# Fitting a nanobody to a DUF6950 family protein

How does a binder cover exposed greasy side chains while satisfying the charges and backbone groups around them? This site on a DUF6950 family protein from Caulobacteraceae poses that problem, with an acidic helix, largely nonpolar strands and basic loops. All structures and outcomes here are computed, not measured.

Target: MLDRFLEEATARRFRDGEWDCQLFPAEWVLRVTGLDPAAEWRGRYSTALGRERILKRGGGPLAVMTKGAESVGLQRTSEPKRGDIGLIRVGGRHYGAVCLGGLWAVATSKGLAAVKPDEVERAWGGAAWLSS

Starting nanobody: QVQLVESGGGLVQPGGSLRLSCVDSRSFSGLYVANWYRQAPGKERELVAALLSFFQSEYADSVKGRFTISRDNAKNTVYLQMRDLKPEDTAVYYCNLRSLITRSSRPWGQGTQVTVSS

Predicted starting complex, target first:
């Protein structure tokens, strides 16, 4: 399931409010669980400024992503595995990301990329969503 | 069917430069890590450089500041620009391409010989 999701993601075009650095991991969770951790804000913006405004109103990217992850029953993990999601930092920027093992997949304006993060601020997974 | 082809090696004097090329017969599209390794006679193959994404690269300490890994997606080519070459850089250089989606790698190519001698 993840391999197919990632293959499809390599063809996606970055578009704020539809497919971007925050919605990418949310779409993976939606695909696996049928529950959208971004339901409250998906489609509510169409620019980078709009995305940042939504994140600020929610208390920042960590607070927004935590609320979304908890709303669909994901649990925090200190040992992220392939298929878990997280908030990472690279070059001073935050990204929502999907764990690939030692590297993380992120959606960027230049496409899907694999990165080695400077920091994994927080990660989430769940035995139930990984067991299938 | 899919092959990596290394080229650009040769004989060069200390302090010289070479640019190695690695061509994949198919596109580099998708999530991958491109690597350059080298192997000197009687030694283990060692990682020299890695291109993790279009903006992240890592280098062995012995080549930092002298070697640069890059790629040209239009030409399906990964490069290793080597500058200030030293006799210790003498080796067969191999490229490697590993998919982060399927977690498979291309087979090793024949490599390209770099010889640095006075």
């Amino acid at each position: 399931m993840l391999d197919r999701f990632l293959e499809e993601a390599t063809a996606r075009r970055f578009r704020d409010g539809e497919w971007d650095c925050q919605l990418f991991p949310a779409e993976w969770v939606l695909r696996v669980t049928g529950l959208d951790p971004a339901a409250e804000w998906r489609g509510r913006y169409s620019t980078a400024l709009g995305r940042e405004r939504i994140l600020k109103r929610g208390g920042g990217p960590l607070a927004v992503m935590t609320k979304g992850a908890e709303s669909v029953g994901l649990q925090r993990t200190s040992e992220p595995k392939r298929g878990d999601i997280g908030l990472i930092r690279v070059g001073g920027r935050h990204y929502g990301a999907v764990c690939l093992g030692g590297l993380w997949a992120v959606a960027t304006s230049k496409g899907l990329a694999a990165v080695k993060p400077d920091e994994v601020e927080r990660a989430w997974g769940g035995a139930a969503w990984l067991s299938s | 069917q899919v092959q990596l082809v290394e080229s650009g090696g040769g004989l060069v004097q200390p302090g010289g430069s070479l640019r190695l090329s690695c061509v994949d017969s198919r596109s580099f599209s998708g999530l991958y890590v491109a690597n350059w390794y080298r192997q000197a006679p009687g030694k283990e193959r060692e990682l020299v450089a890695a291109l993790l994404s279009f903006f992240q690269s890592e280098y062995a300490d012995s080549v930092k500041g002298r070697f640069t890994i890059s790629r040209d997606n239009a030409k399906n080519t990964v490069y290793l620009q080597m500058r200030d070459l030293k006799p210790e850089d003498t080796a067969v250089y191999y490229c490697n391409l590993r998919s982060l989606i399927t977690r498979s790698s291309r087979p090793w190519g024949q490599g390209t010989q770099v010889t640095v001698s006075s």

Numbering runs sequentially along each chain, not by an antibody scheme. The binder's CDR1 and CDR2 loops begin against the target's Leu112–Lys116 stretch, while CDR3 reaches the helix and Arg82. Each trial modifies the best design so far and is compared with it.

## Trial 1

Is Gly30→Asn + Ile101→Tyr predicted to reduce binding?

Prediction: Yes, sharply.

In CDR1, Gly30 only grazes target Thr10. In CDR3, Ile101 rests against the target helix at Asp3, Leu6 and Glu7, and its backbone hydrogen-bonds to target Arg82. The variant has no reliable placement, so crowding by tyrosine is only a guess. The starting design stays.

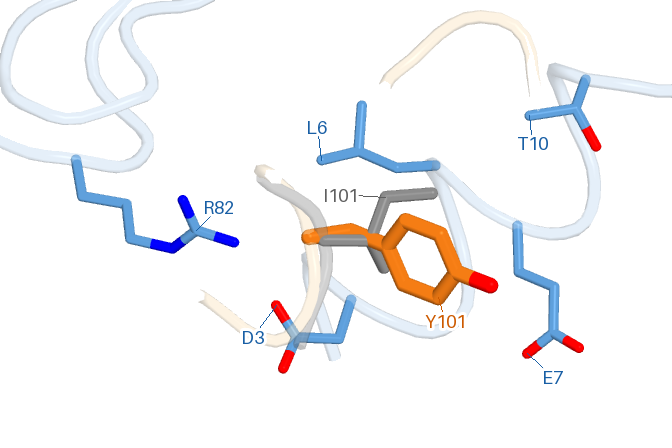
Ile101→Tyr near target Leu6, Glu7 and Arg82, with the old side chain gray, the new one orange and target residues blue. In every panel, a dashed line is a polar contact in that particular model; the text counts only contacts that most of the models share.

## Trial 2

Would Phe55→Leu + Ser99→Asp be expected to bind more weakly or more strongly?

Prediction: More strongly.

In CDR2, Phe55 touches target Val115, whereas leucine reaches Ala113 too. Nearby, binder Ser53 settles against target Ala113 and Ala114 and hydrogen-bonds to the Ala114 backbone. The smaller side chain may let the loop sit closer, although Asp99 in CDR3, which like the serine makes no lasting contact, could help indirectly. Both changes carry forward.

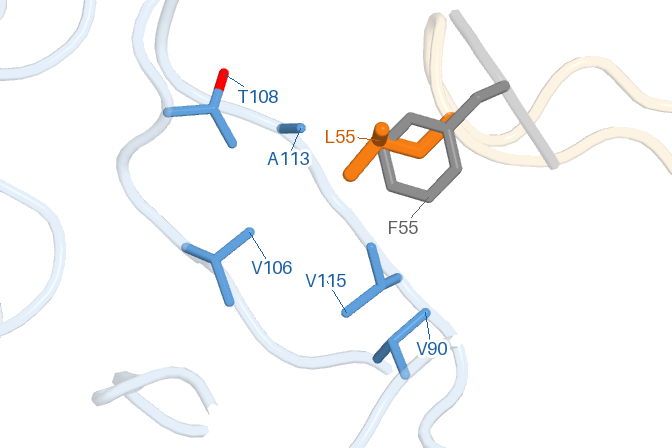
Phe55→Leu beside target Ala113 and Val115.

## Trial 3

Does Phe28→Ile + Gly30→Val + Phe54→His show enhanced predicted affinity?

Prediction: Yes, enhanced.

In CDR2, histidine gives up phenylalanine's contacts with target Gly111 and Ala113, keeps Thr108 and Lys110, and adds a hydrogen bond to Thr108. A polar ring plausibly suits that hydroxyl. In CDR1, Val30 makes firmer contact with target Thr10, while position 28 stays out of the interface. All three changes carry forward, with credit undivided.

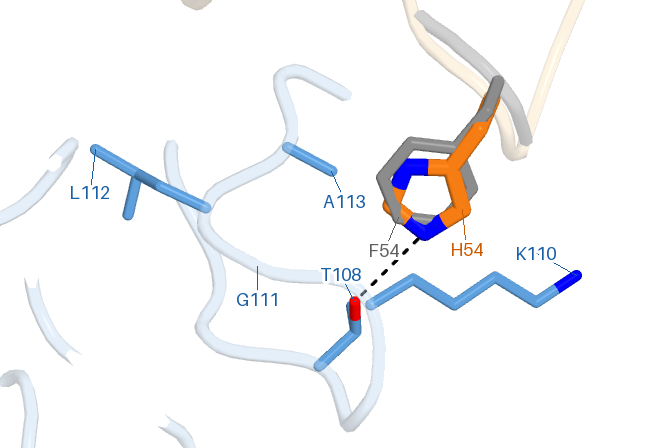
Phe54→His beside target Thr108 and Lys110.

## Trial 4

Does Ser53→Gln + Leu55→Met raise, lower or preserve modelled binding?

Prediction: It lowers it greatly.

Gln53 keeps the hydrogen bond to the target backbone but no longer nestles against Ala114. Met55 adds a contact with target Thr108, just as binder His54 loses its packing there. The longer side chains may disturb the fit of CDR2. Neither is kept.

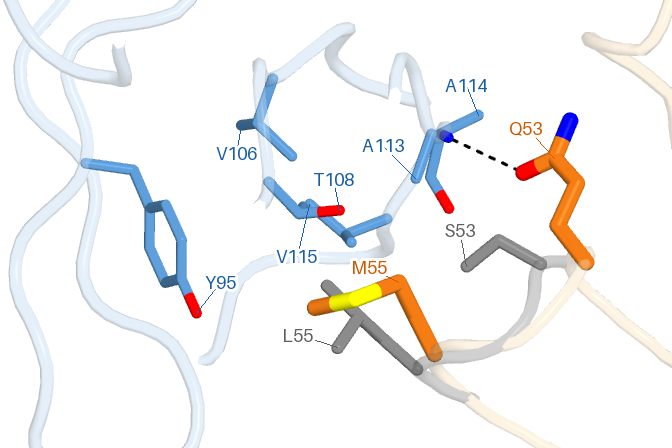
Ser53→Gln + Leu55→Met near target Thr108, Ala114 and Val115.

## Trial 5

Is Val30→Gln + Ser53→Asp a predicted improvement?

Prediction: No, a large step backward.

Gln30 only brushes target Thr10. Asp53 still hydrogen-bonds to target Ala114 but loses serine's close fit against it, and binder His54 again loosens from target Thr108. The hydrogen bond alone appears insufficient, and both changes are dropped.

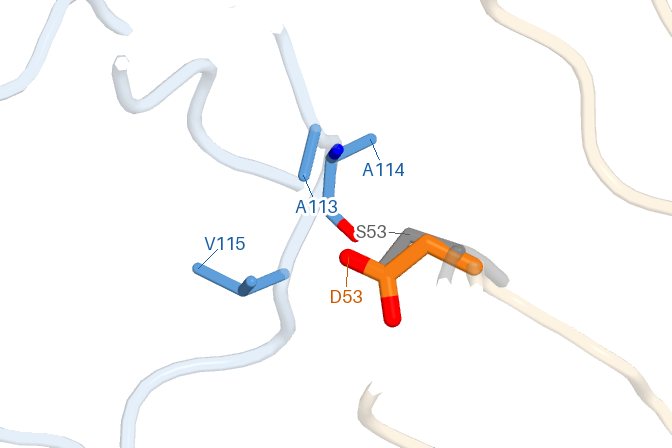
Ser53→Asp beside target Ala113, Ala114 and Val115.

## Trial 6

Does Ser53→Phe + His54→Trp reduce predicted binding?

Prediction: Yes, severely.

Bulky rings replace the CDR2 residues that hydrogen-bond to target Ala114 and Thr108. They may not fit so close to the strand, but the modelled complex is too uncertain to show it. Ser53 and His54 stay.

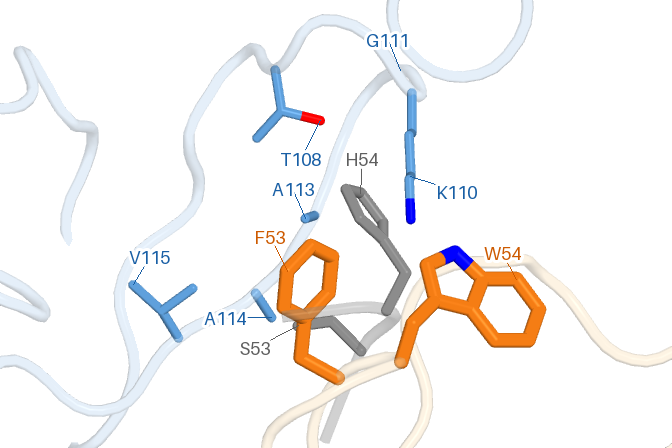
Ser53→Phe + His54→Trp near target Thr108, Lys110 and Ala114.

## Trial 7

Should we expect weaker or stronger binding from Ser53→Lys + Ile101→Met?

Prediction: Much weaker, most likely.

Lysine brings a long, charged chain to serine's place by the target strand, and methionine removes isoleucine's branching at the helix. Either could spoil the fit, but no dependable binding geometry emerges. Both are discarded.

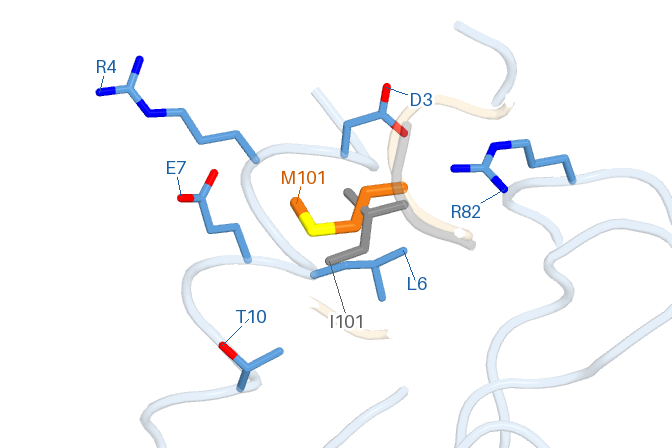
Ile101→Met near target Asp3, Leu6 and Glu7.

## Trial 8

Is computed affinity enhanced by Leu52→Arg + Ser53→Gly + Leu100→Arg?

Prediction: No, greatly diminished.

Binder Leu52 in CDR2 and Leu100 in CDR3 both touch target Leu103, and the latter also meets the target's own Leu100. Arginines would put charge on this greasy patch, while glycine removes serine's hydroxyl. The variant's position is unresolved, so these remain possible reasons. Nothing carries forward.

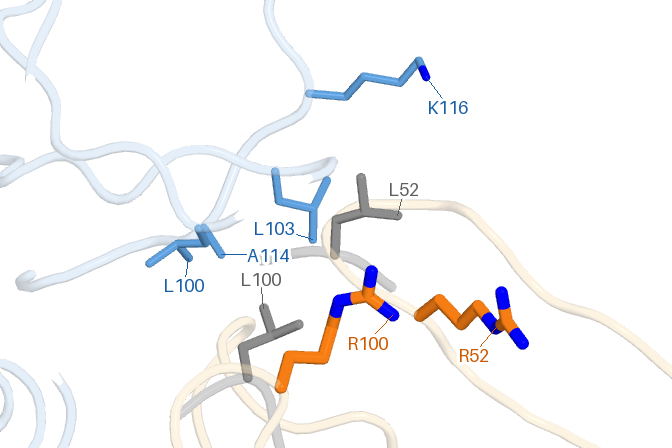
Leu52→Arg + Leu100→Arg near target Leu100 and Leu103.

## Trial 9

Will Val30→Ile + Ser53→Asn raise, lower or preserve predicted binding?

Prediction: It lowers it substantially.

Ile30 extends from target Thr10 to Leu112. Asn53, however, keeps only the hydrogen bond to the target backbone, and binder His54 loses its hold on target Thr108 and Lys110. The CDR2 losses seem to outweigh the added contact, and neither change stays.

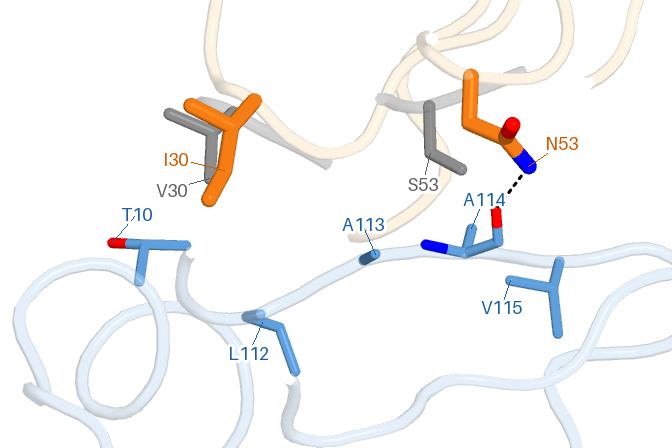
Val30→Ile + Ser53→Asn near target Thr10, Leu112 and Ala114.

## Trial 10

Is Ser53→Asn + Leu100→Ser expected to improve on the best design so far?

Prediction: No, it falls far behind.

Asparagine returns, now with a serine probably too small and polar to cover target Leu100 and Leu103. With no trustworthy complex to inspect, the two effects cannot be separated. Both are set aside.

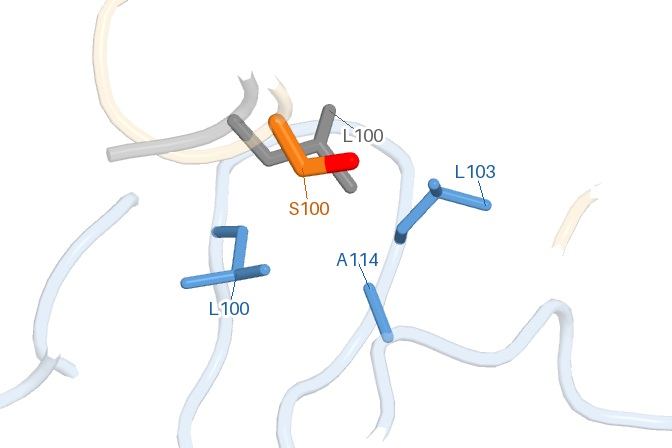
Leu100→Ser near target Leu100 and Leu103.

## Trial 11

Does Ser53→Arg + Leu55→Met reduce modelled binding?

Prediction: Yes, heavily.

The original serine and leucine lie along target Ala113–Val115. Their longer replacements may struggle to do so, and arginine adds positive charge to a region flanked by lysines, though the variant cannot be placed with confidence. Neither is retained.

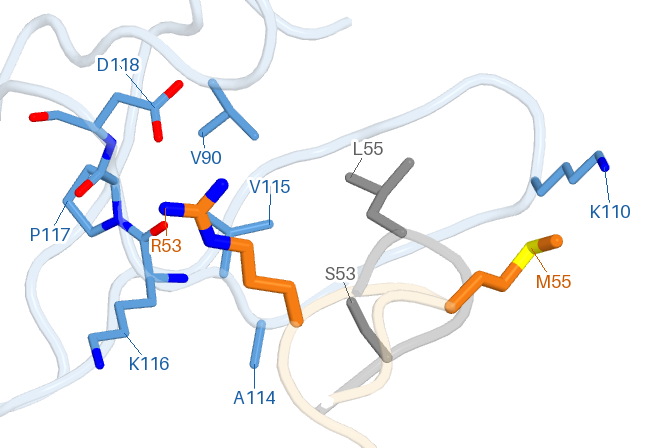
Ser53→Arg + Leu55→Met, laid onto the earlier design's pose, near target Ala114, Val115 and Lys116.

## Trial 12

Would Val33→Trp + Gln56→Met + Ile101→Val bind more weakly or more strongly in the model?

Prediction: Far more weakly.

Val33 in CDR1 skims target Leu103, where tryptophan would add considerable bulk. Methionine lacks the amide of CDR2's Gln56, which hydrogen-bonds to the target's Lys116 backbone, and valine shortens the reach toward the helix. No credible arrangement shows which matters. All are dropped.

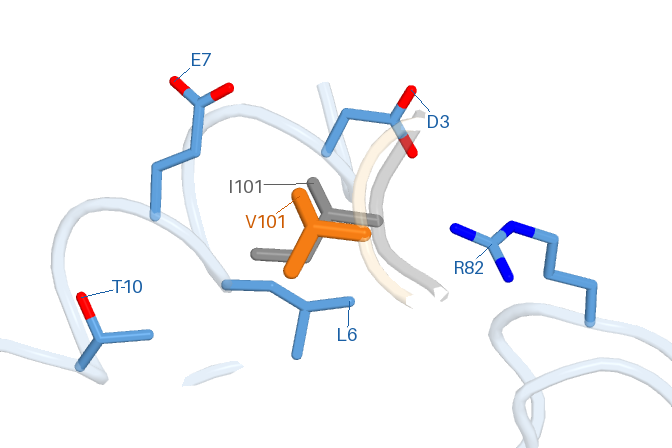
Ile101→Val near target Asp3, Leu6 and Glu7.

## Trial 13

Does Leu52→Val + His54→Gln enhance predicted affinity?

Prediction: No, it diminishes it.

Val52 keeps target Leu103 and adds Ala114. But Gln54 drifts clear of target Thr108 and Lys110, and binder Leu55 loses target Val115. Polarity alone may not replace histidine's flat ring. The best design so far stands.

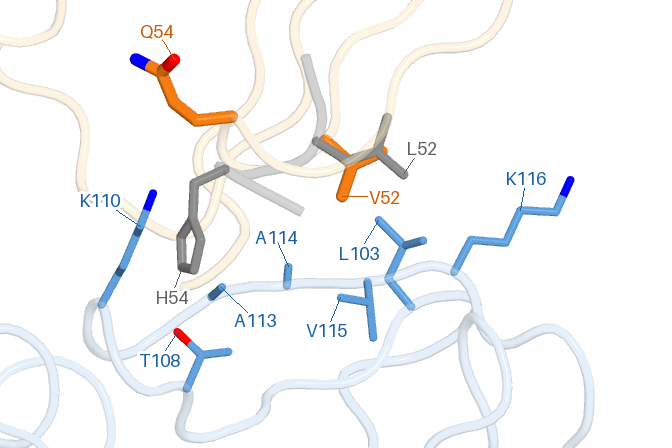
Leu52→Val + His54→Gln near target Leu103, Thr108 and Lys110.

## Trial 14

Is binding predicted to rise, fall or hold with Ser29→Val + Leu52→Pro + Leu100→Ile?

Prediction: It falls steeply.

Ser29 in CDR1 only skirts target Thr10, but both leucines cover target Leu103. Proline could distort CDR2, and isoleucine branches closer to the CDR3 backbone, which hydrogen-bonds to target Arg82. The complex is too uncertain to test either idea, and no change survives.

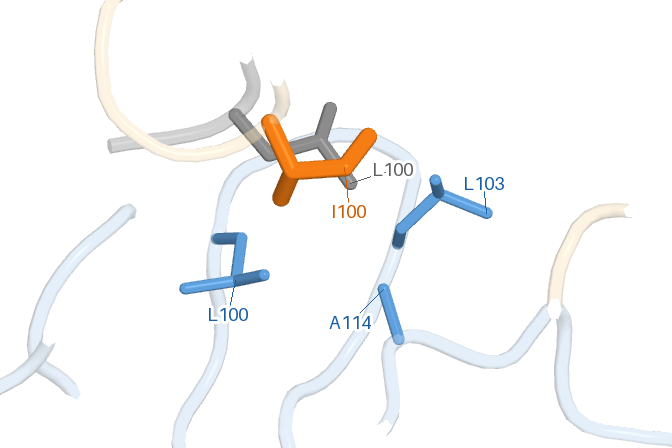
Leu100→Ile near target Leu100 and Leu103.

## Trial 15

Is Ala34→Leu + Thr102→Arg a predicted improvement?

Prediction: Yes, an improvement.

In CDR3, Thr102 hardly reaches target Asp3, whereas arginine forms a salt bridge with Glu7, a natural match for the acidic helix. Position 34 in CDR1 stays off the target, yet binder Val30 gains target Leu112, and binder Leu31 trades target Ala113 for Thr10. Either change could contribute, and both carry forward.

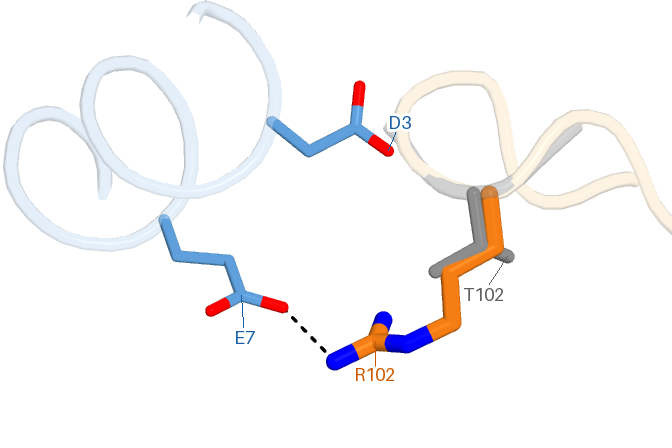
Thr102→Arg near target Asp3 and Glu7.

## Trial 16

Is Ser29→Arg + Val30→Gly expected to reduce binding?

Prediction: No, binding roughly holds.

Arg29 finds no consistent partner, and Gly30 gives up most of valine's contact with target Thr10 and Leu112. Binder Leu31 shifts from the helix toward target Ala113. The contacts do not explain why this costs so little, but the valine appears dispensable here. The best design so far stays.

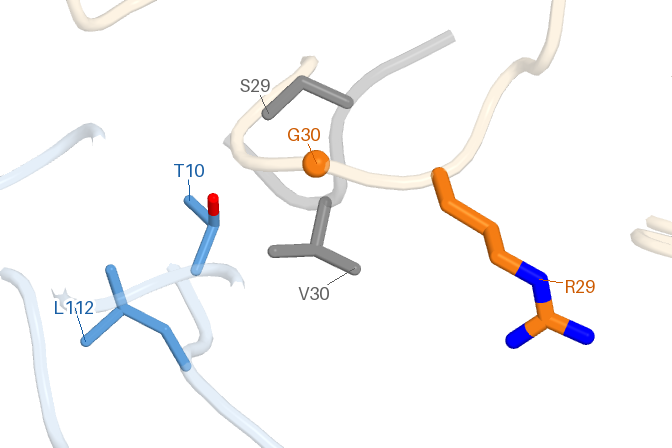
Ser29→Arg + Val30→Gly near target Thr10 and Leu112.

## Trial 17

Would Ile101→Leu + Arg102→Tyr give weaker or stronger computed binding?

Prediction: Considerably weaker.

Leu101 keeps the backbone hydrogen bond to target Arg82 but loses Asp3. Tyr102 replaces the salt bridge to target Glu7 with a neutral hydrogen bond and packing. Binder Val30 and Leu31 also lose helix contacts, suggesting a wider loosening. Neither change is kept.

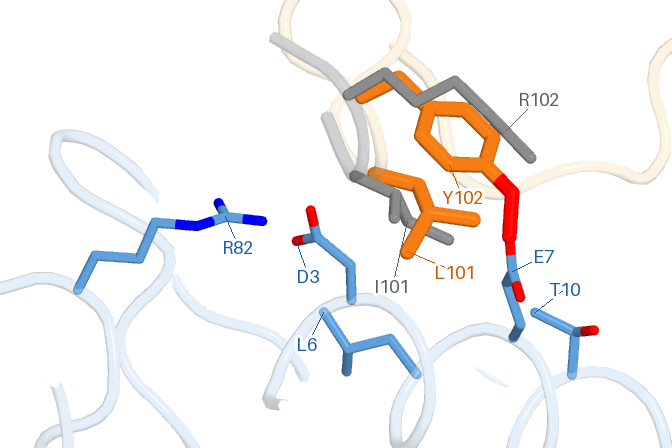
Ile101→Leu + Arg102→Tyr near target Asp3, Glu7 and Arg82.

## Trial 18

Does Ile101→Phe + Arg102→Ile show enhanced predicted affinity?

Prediction: No, strongly diminished.

Phe101 reaches target Thr10 but loses Asp3 and the backbone hydrogen bond to Arg82. Ile102 cannot pair with target Glu7 and leaves the interface. Extra nonpolar surface seems a poor substitute for those polar links, and both changes are dropped.

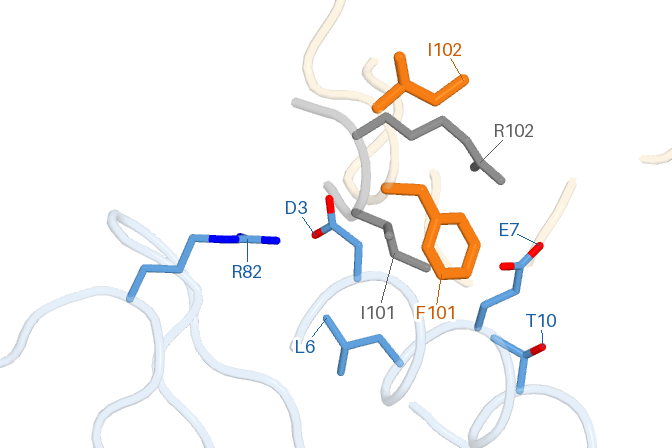
Ile101→Phe + Arg102→Ile near target Glu7, Thr10 and Arg82.

## What this target wants

The best design overall comes from trial 15 and carries Phe28→Ile + Gly30→Val + Ala34→Leu + Phe54→His + Phe55→Leu + Ser99→Asp + Thr102→Arg. It is predicted to bind far better than the start, with a confidently modelled interface.

Final nanobody: QVQLVESGGGLVQPGGSLRLSCVDSRSISVLYVLNWYRQAPGKERELVAALLSHLQSEYADSVKGRFTISRDNAKNTVYLQMRDLKPEDTAVYYCNLRDLIRRSSRPWGQGTQVTVSS

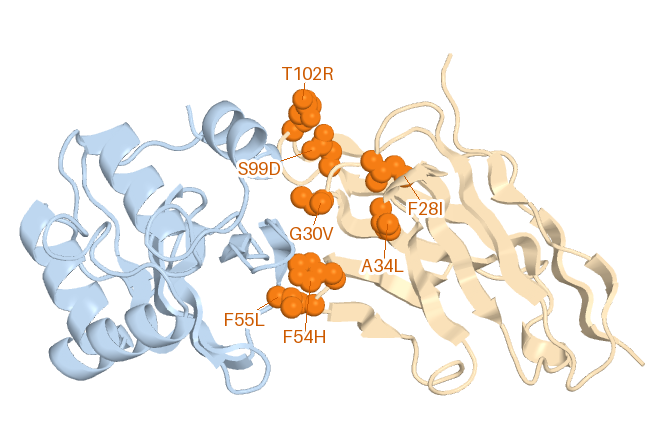
The whole final complex, with the target pale blue, the binder pale orange and side chains that differ from the start as orange spheres.

No change was tested alone, so these preferences are inferences. Along the target's strand, the predictions favor a close-fitting CDR2: small, polar Ser53 at Ala114, a hydrogen-bonding His54 ring at Thr108, and aliphatic Leu55 over Ala113 and Val115. Binder Gln56 and Glu58 meet the backbone and charge of target Lys116.

They also favor nonpolar cover from binder Leu31 at target Leu112, and from binder Leu100 over target Leu100 and Leu103. At the helix, they favor branched Ile101, its backbone bonded to target Arg82, beside a positive Arg102 paired with target Glu7. Binder positions 29 and 30 appear more forgiving.

The predictions argue against replacing binder Ser53, Leu100 or Ile101, since every variant that does so fares far worse, even with similar side chains. They also discourage putting charge on the target's leucine patch, or giving up the histidine's contacts or the Glu7 salt bridge for extra packing elsewhere.